# Interface mutations in a minibinder against 6-carboxy-5,6,7,8-tetrahydropterin synthase

The target is 6-carboxy-5,6,7,8-tetrahydropterin synthase from Myxococcia.

Target sequence: MESWCRWGRYGRSTGGEEFPGVFSMLRVTRSIHFSTSLRYWLGDLSEQENRKRFGQDADRHGHNYRLEITVQGEPDALTGMVINLAQIKEVAEREIMGRFDHKDLNHDTEYFVTIPPTPENFASLIFRLLDEALPEGLLNRVRLHQSSDLYVDVIRPDS

Starting binder: MSLWDRIFETVVKKLKEDKVSEKVFVFPDFTVNISYDPDEGLVTILIEDKNGEFLKIELIKKKN

Backbone model:
């Protein structure tokens, strides 16, 4: 008999139940879909230089984006974490759908005059717009899917 | 105990009673997937429509 019973087992439960955890995080992710037209183009380069640099992306084309918006916080012990799920939807519809859905990113928006609308540039812009419209610190991550095989994450940096 | 605490523990209890790590409820226009990962202390509630749009709620408790 070489159990730890002689020195270590004091009133331990043998039921195998998990210990209750301290509730530490609530994340909520909502997705939306929208579509744009665009091209990758730098105004200070010739047509030949743009086409060499960007290849097919220098031709006007479209993407059907899927955007995942993640907010995060700790629940208040008295009231729980409160985020209105309708608020996330309302902000996304106003700030993202209203600006970009069925728009040409180069000509119908002000954001891609001097930089190309790459997925990383677009995701960074989306994060900034949402972060400014949501309560301070609530936005955790934006994931922008340009296609089934390509997405970009923009994540709130550690403070 | 918060509402989210009650939801977390109720989901865990029901999944354990049924001896599964997830349950999927299928409706004509959407699904609801409820799951528990004990290694992460994570309950996930995923509501997804036929177009792939979704709402995901993740409740995380760390073990003491």
């Amino acid at each position: 008999m070489e159990s730890w019973c002689r020195w270590g087992r004091y009133g331990r439960s043998t039921g195998g139940e998990e210990f209750p955890g301290v509730f530490s995080m609530l994340r909520v992710t909502r997705s939306i879909h929208f579509s744009t037209s665009l091209r990758y183009w730098l105004g200070d380069l010739s047509e030949q230089e743009n086409r060499k640099r960007f290849g097919q992306d220098a031709d006007r084309h479209g993407h059907n984006y899927r955007l995942e918006i993640t907010v995060q916080g700790e629940p208040d012990a008295l009231t729980g974490m409160v985020i209105n799920l309708a608020q996330i939807k309302e902000v996304a519809e106003r700030e993202i759908m209203g600006r970009f859905d069925h728009k040409d990113l180069n000509h119908d928006t002000e954001y891609f005059v001097t930089i190309p609308p790459t997925p990383e540039n677009f995701a960074s812009l989306i994060f900034r717009l949402l972060d400014e419209a949501l309560p301070e610190g609530l936005l955790n991550r934006v994931r922008l899917h340009q296609s089934s095989d390509l997405y970009v994450d923009v994540i709130r940096p550690d403070s | 105990m918060s509402l989210w605490d009650r939801i977390f523990e109720t989901v865990v209890k029901k999944l354990k009673e049924d001896k599964v790590s997830e349950k999927v409820f299928v409706f004509p226009d959407f699904t609801v997937n409820i799951s528990y990962d004990p290694d992460e202390g994570l309950v996930t509630i995923l509501i997804e429509d036929k177009n792939g749009e979704f709402l995901k709620i993740e409740l995380i408790k760390k073990k003491n």

All structures and binding outcomes here are predictions, with no experimental measurement behind them.

## The binder's fourth strand and its surroundings

D5K/E53A/L59Y/K62L is predicted to be very harmful. In the starting design, binder Glu53 hydrogen-bonds to target His33, and binder Leu59 rests against target Phe23 and Leu26. Alanine cannot form side-chain hydrogen bonds, but the mutant has no reliable placement, so the cause stays unresolved.

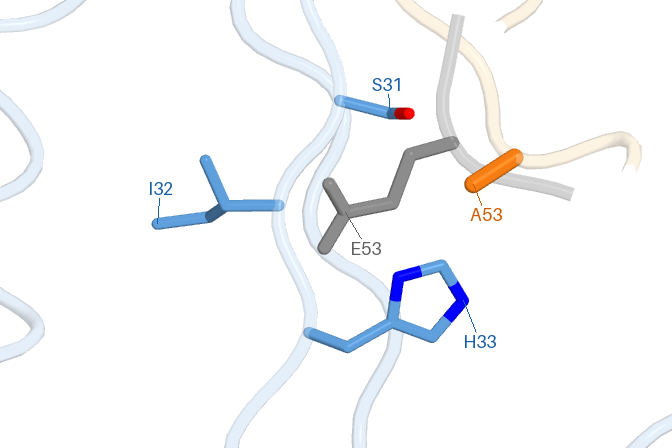
E53A, overlaid on the earlier pose near target Ser31 and His33, with the old side chain gray, the new one orange and target residues blue. Only one of the repeated predictions is pictured each time, with dashes for its possible hydrogen bonds; some don't hold up in repeat predictions, and the text doesn't count them.

With K16M/E53P/E58D/K61L, the modelled interaction gets weaker. Binder Pro53 loses target His33, the shorter Asp58 loses the salt bridge to target Arg27, and binder Phe54 loosens from target Thr29 and Ser31. New packing by binder Met16 and Leu61 does not compensate.

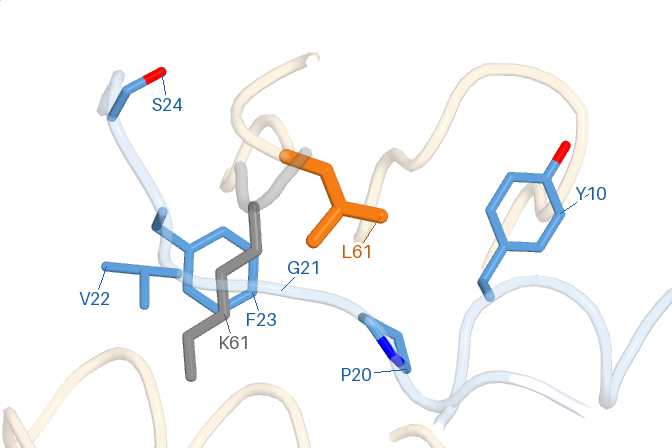
K61L beside target Tyr10, Pro20 and Phe23.

K16M/E58D alone is predicted to be harmless, and the starting design remains the incumbent. Binder Asp58 again gives up the salt bridge but keeps its backbone bond to target Arg27. The preceding loss therefore probably involves E53P or K61L.

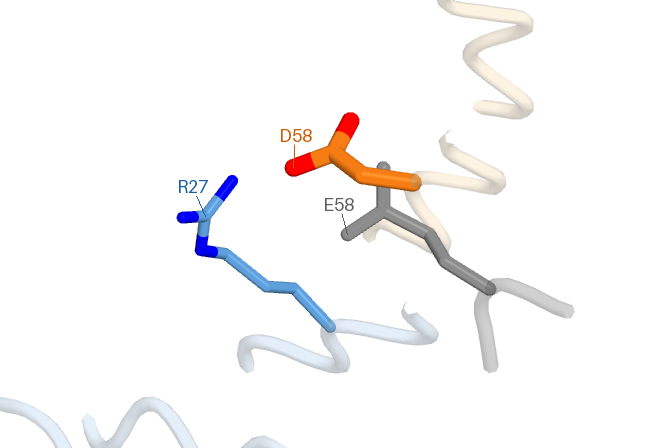
E58D opposite target Arg27.

E53D/F54N/K56R/L59K weakens the modelled interaction. Binder Asn54 keeps its backbone bonds but lacks the ring that covered target Thr29, Ser31 and Glu68, while binder Lys59 loses target Phe23. Binder Arg56 gains a salt bridge to target Glu68, perhaps offset by the nearby positive charge of target Arg141.

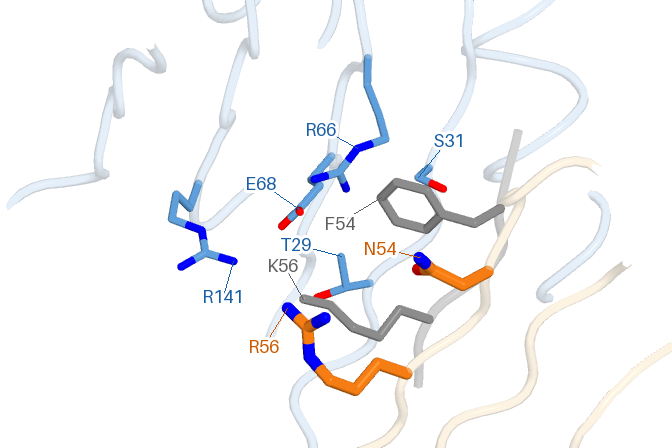
F54N/K56R among target Thr29, Ser31, Glu68 and Arg141.

The modelled interaction gets much weaker with K16E/E53Q/F54L/E58Y. The binder gives up the aromatic ring at position 54 and the acids facing target His33 and Arg27. No trustworthy pose emerges to show which change matters.

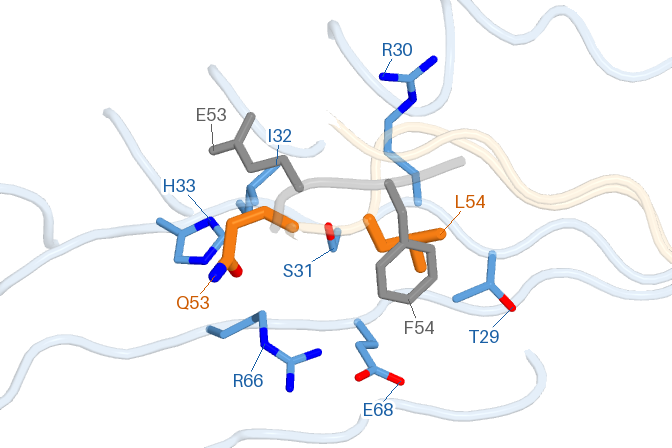
F54L/E53Q, overlaid on the earlier pose near target Ser31, His33 and Glu68.

N51L/F54W/L55M/I60L is predicted to be harmless but is not retained. Binder Trp54 covers the same target residues as phenylalanine, Met55 still meets target Leu85, and Leu60 still meets target Met25. Binder Glu53 loses its hydrogen bonds to target His33, suggesting that they are not always essential.

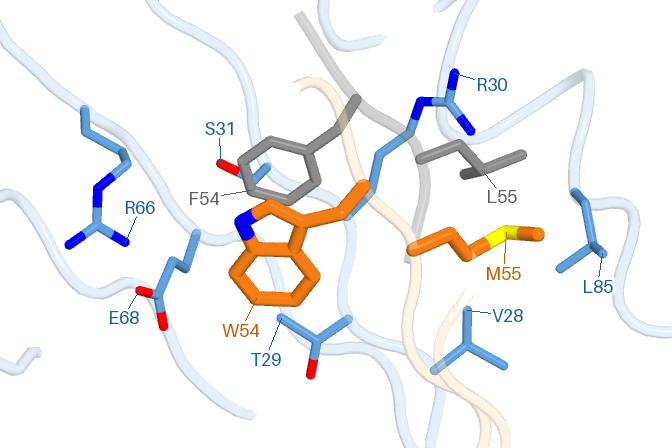
F54W/L55M near target Val28, Thr29, Glu68 and Leu85.

## The binder helix and the surface around target Phe19 and Phe23

D5E/F8Y/K13E/K61L is predicted to be helpful and becomes the incumbent. Binder Glu5 now lies against target Phe23, and binder Leu61 contacts target Phe19, Val22 and Phe23, where lysine met Gly21 and Phe23. Binder Tyr8 only grazes this patch, and Glu13 has no lasting contact. Better coverage of the nonpolar surface may explain the gain, though no mutation is isolated.

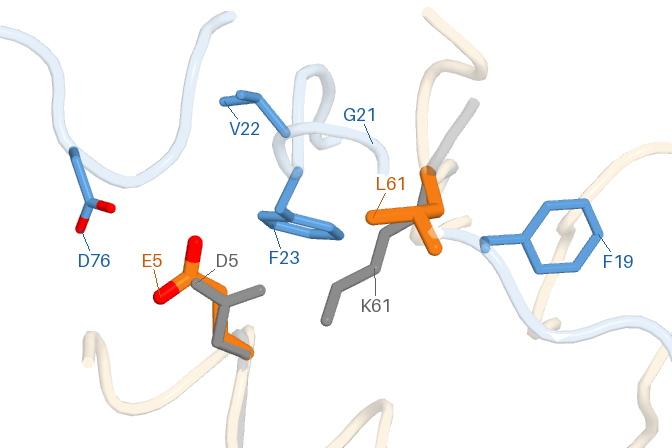
K61L/D5E near target Phe19, Val22 and Phe23, with the old binder overlaid on the new pose.

Adding E9L/N33K makes the modelled interaction stronger, and both mutations are carried forward. Binder Leu9 reaches target Phe19, plausibly suiting that ring better than the unengaged glutamate did. Binder Lys33 makes no persistent contact, although an indirect contribution remains possible.

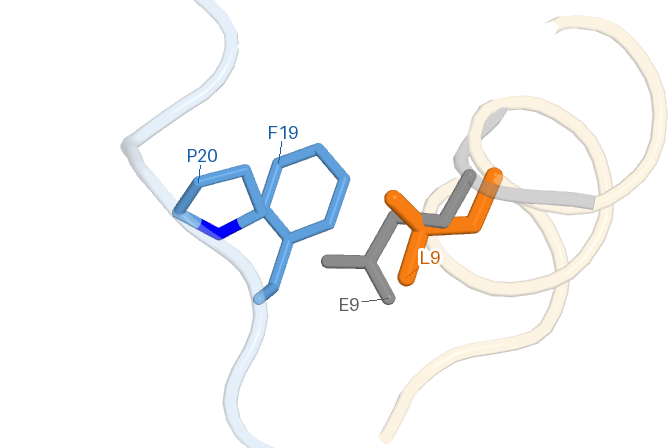
E9L beside target Phe19 and Pro20, with the old binder overlaid on the new pose.

The double reversion Y8F/L61K leaves the modelled interaction about unchanged and is not kept. Both binder positions lose target Phe19 but touch target Phe23. In this background, neither tyrosine nor leucine appears necessary.

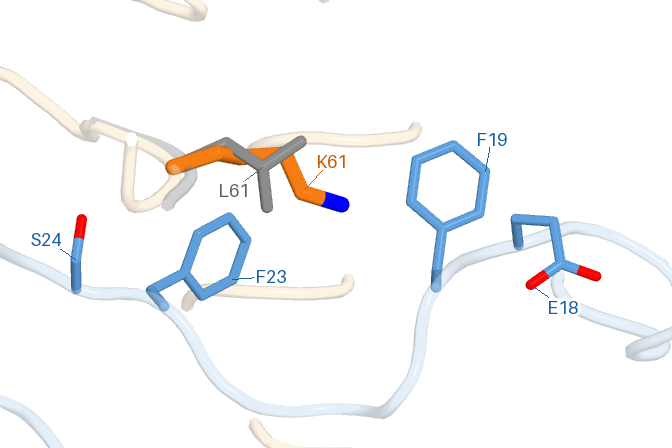
L61K near target Phe19 and Phe23, with the old binder overlaid on the new pose.

E5V/K19M is predicted to be harmless, and the incumbent stands. Binder Val5 loses target Phe19 but still touches Phe23, so this contact seems not to need a charge. Binder position 19 stays unengaged.

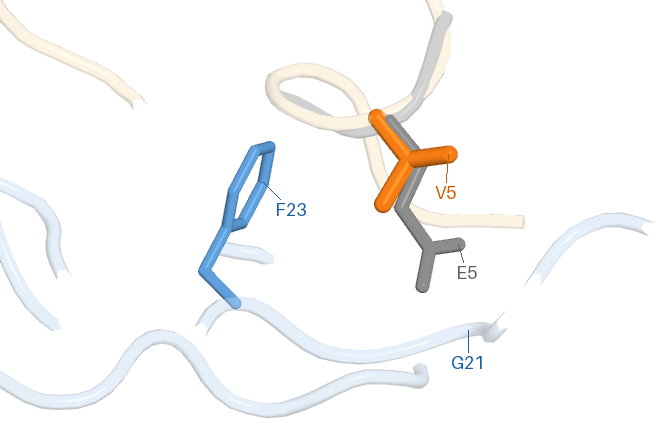
E5V near target Gly21 and Phe23, with the old binder overlaid on the new pose.

## Side chains along the paired strands

E40R/K56T is predicted to be harmful. Binder Thr56 keeps the backbone bond to target Thr29 but loses the packing supplied by the longer lysine, and binder Glu53 loses its hold on target Ile32 and His33. Binder Arg40 has no stable partner, though its charge reversal could also contribute.

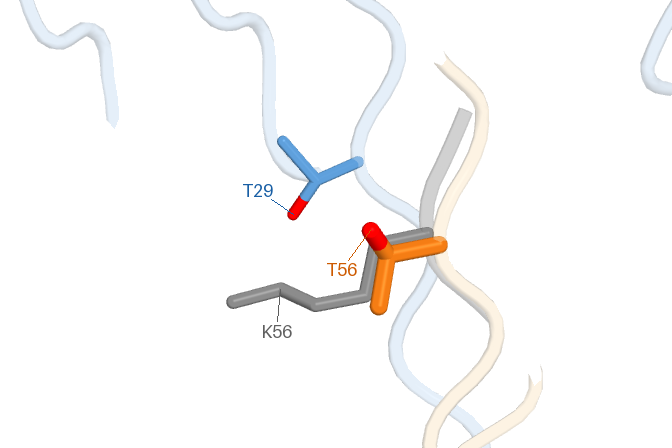
K56T opposite target Thr29.

With N51M/I57Q, the modelled interaction gets far weaker. Binder Ile57 sits against target Val28, whereas glutamine only skims that area, and some hydrogen bonds are lost at both ends of the strand. Binder position 51 merely brushes target His33 either way, making the polar amide at a hydrophobic site the likelier cause.

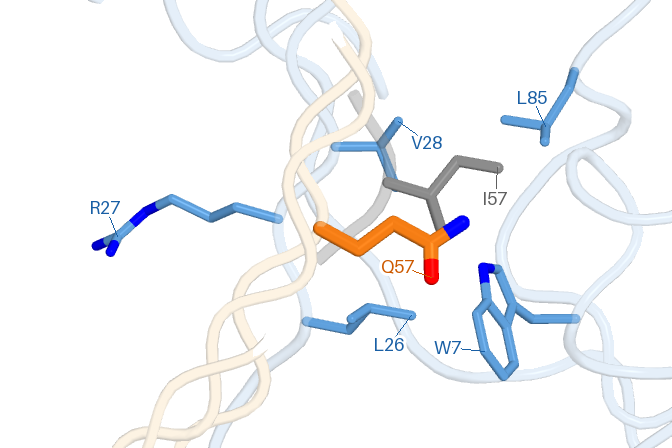
I57Q among target Leu26, Val28 and Leu85.

K16S/E17H/F54Y/K62R is predicted to be neutral and is not adopted. Binder Tyr54 preserves the ring's packing and adds a hydrogen bond to target Glu68. Any benefit may be cancelled as binder Ser16 loses target Trp4 and binder Arg62 loses the backbone bond to target Val22.

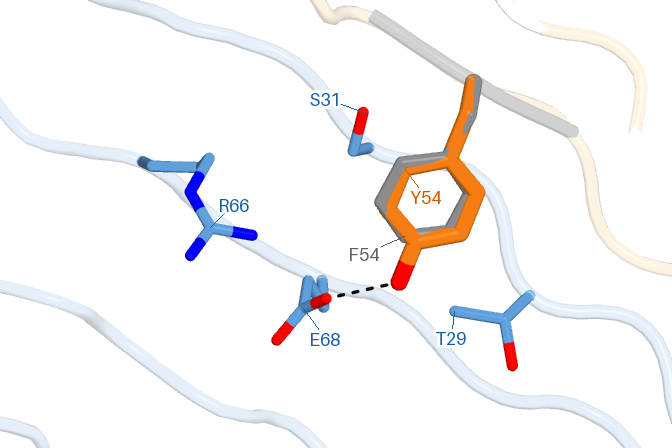
F54Y beside target Thr29, Ser31 and Glu68.

A weaker modelled interaction follows E5D/D39F/L55F/E58D. Binder positions 5, 8 and 9 all let go of target Phe19, binder Phe55 trades target Arg30 for Val28, and binder Asp58 lacks the salt bridge. Since E58D is tolerated earlier, the altered helix contacts or the bulkier Phe55 may matter more.

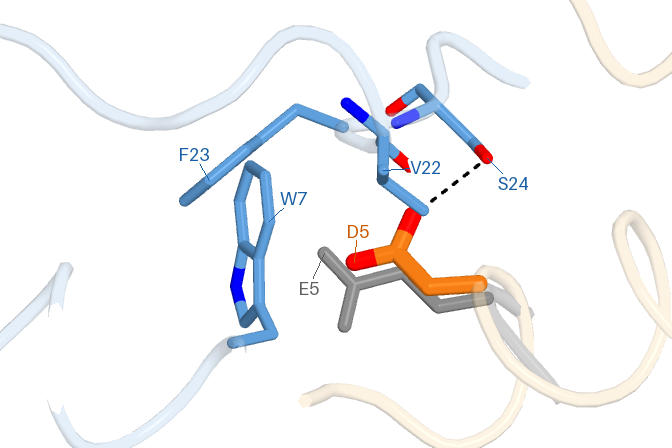
E5D near target Val22 and Phe23, with the old binder overlaid on the new pose.

L9I/E58V is predicted to be harmful. Binder Ile9 still meets target Phe19, while binder Val58 retains only its backbone bond to target Arg27. Aspartate loses the same Arg27 contacts harmlessly in K16M/E58D, so removing the negative charge altogether may be the difference, although L9I is not excluded.

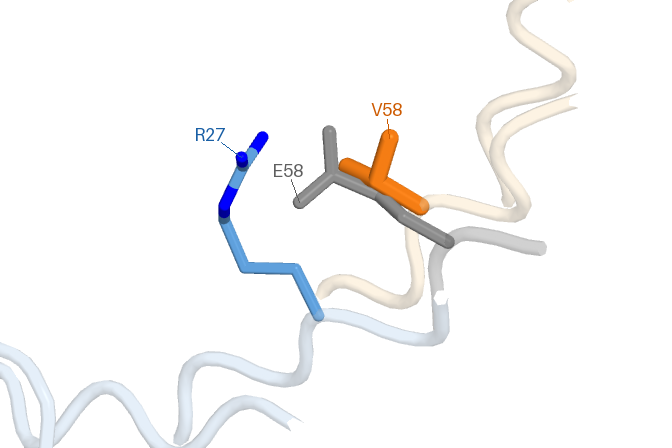
E58V opposite target Arg27.

## The binder scaffold and the target's N-terminal region

K14L/V24I/P28E/F30K makes the modelled interaction stronger and becomes the incumbent. None of these binder positions holds a target contact before or after, so local contacts do not explain the gain. The effect may come through the shifted pose: binder Tyr8 gains target Trp7 and Tyr10, and binder Trp4 moves from target Leu26 to Leu85, although binder Leu9 leaves target Phe19.

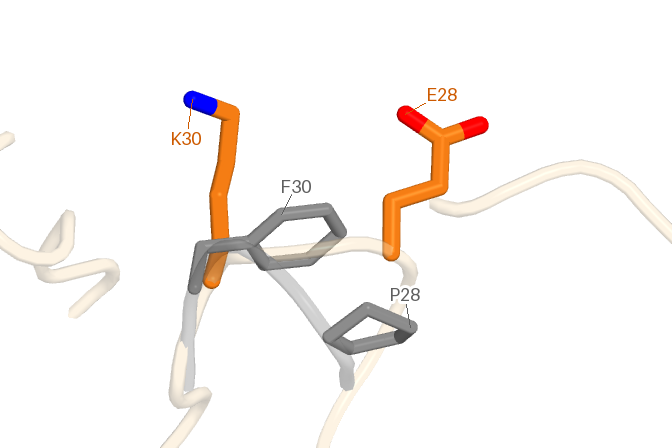
F30K/P28E, with the old binder overlaid on the new pose and no target residue near enough to draw.

W4F/Y8F/V26T/E53D is predicted to be harmless but does not displace the incumbent. Binder Phe4 moves to target Arg6 and Trp7, and binder Phe8 keeps target Trp7, Tyr10 and Phe19, suggesting that the ring matters more than the hydroxyl. Binder Asp53 still hydrogen-bonds to target His33.

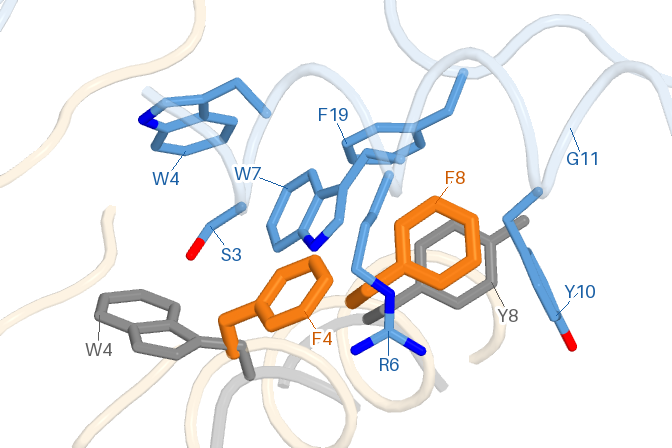
Y8F/W4F among target Trp4, Arg6, Trp7, Tyr10 and Phe19.

Y8H/F54S/L55M/K62R greatly weakens the modelled interaction. Binder Ser54 loses both the ring's packing and the backbone bonds to target Ser31, and neighbouring Glu53 releases target His33. Binder His8 loses target Trp7 and Gly11. L55M and K62R each occur in tolerated mutants, which points toward F54S, Y8H or both.

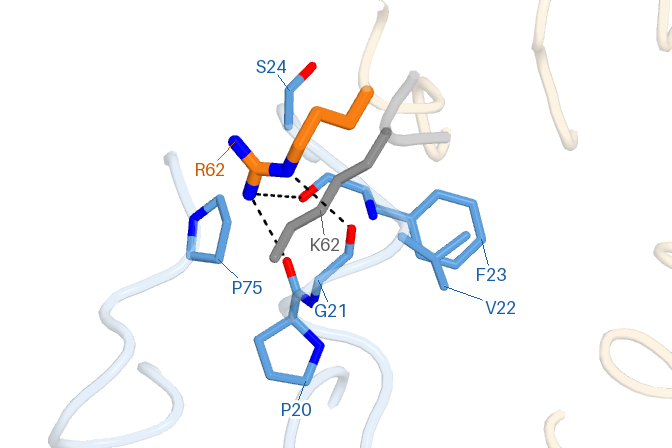
K62R beside target Gly21, Val22 and Ser24.

## The whole interface

The best design carries D5E/F8Y/E9L/K13E/K14L/V24I/P28E/F30K/N33K/K61L. Its interface is confidently modelled, and its predicted interaction is far stronger than that of the starting design.

Final binder: MSLWERIYLTVVELLKEDKVSEKIFVFEDKTVKISYDPDEGLVTILIEDKNGEFLKIELILKKN

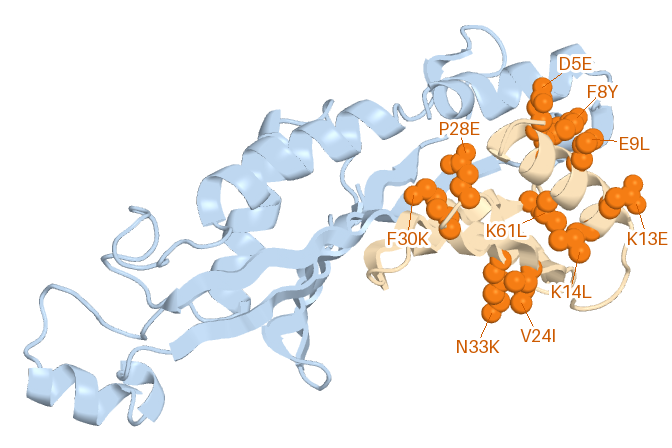
The final complex, with the target pale blue, the binder pale orange and side chains that differ from the start as orange spheres.

The predictions favor a binder whose residues 53 to 62 run along target Val22 to His33, held by backbone hydrogen bonds. On this segment they favor an aromatic ring at position 54, over target Thr29, Ser31 and Glu68, and hydrophobic side chains at 55, 57, 59 and 60, against target Leu85, Val28, Leu26 and Met25 respectively. They also favor binder Lys56 beside target Thr29, and acids at binder positions 53 and 58 facing target His33 and Arg27, even though the acids' individual bonds can be dispensable.

Beside the strand, the models favor nonpolar coverage of target Trp4, Trp7, Tyr10, Phe19 and Phe23, including aromatic rings at binder positions 4 and 8. Binder positions 5 and 61 are more permissive, and mutations outside the interface can help, possibly by adjusting the pose.

The predictions disfavor nonaromatic residues at binder position 54, polar ones at 57 or 59, a short side chain at 56, and loss of the acid at 53 or 58. Each preference is an inference from mutants carrying several changes.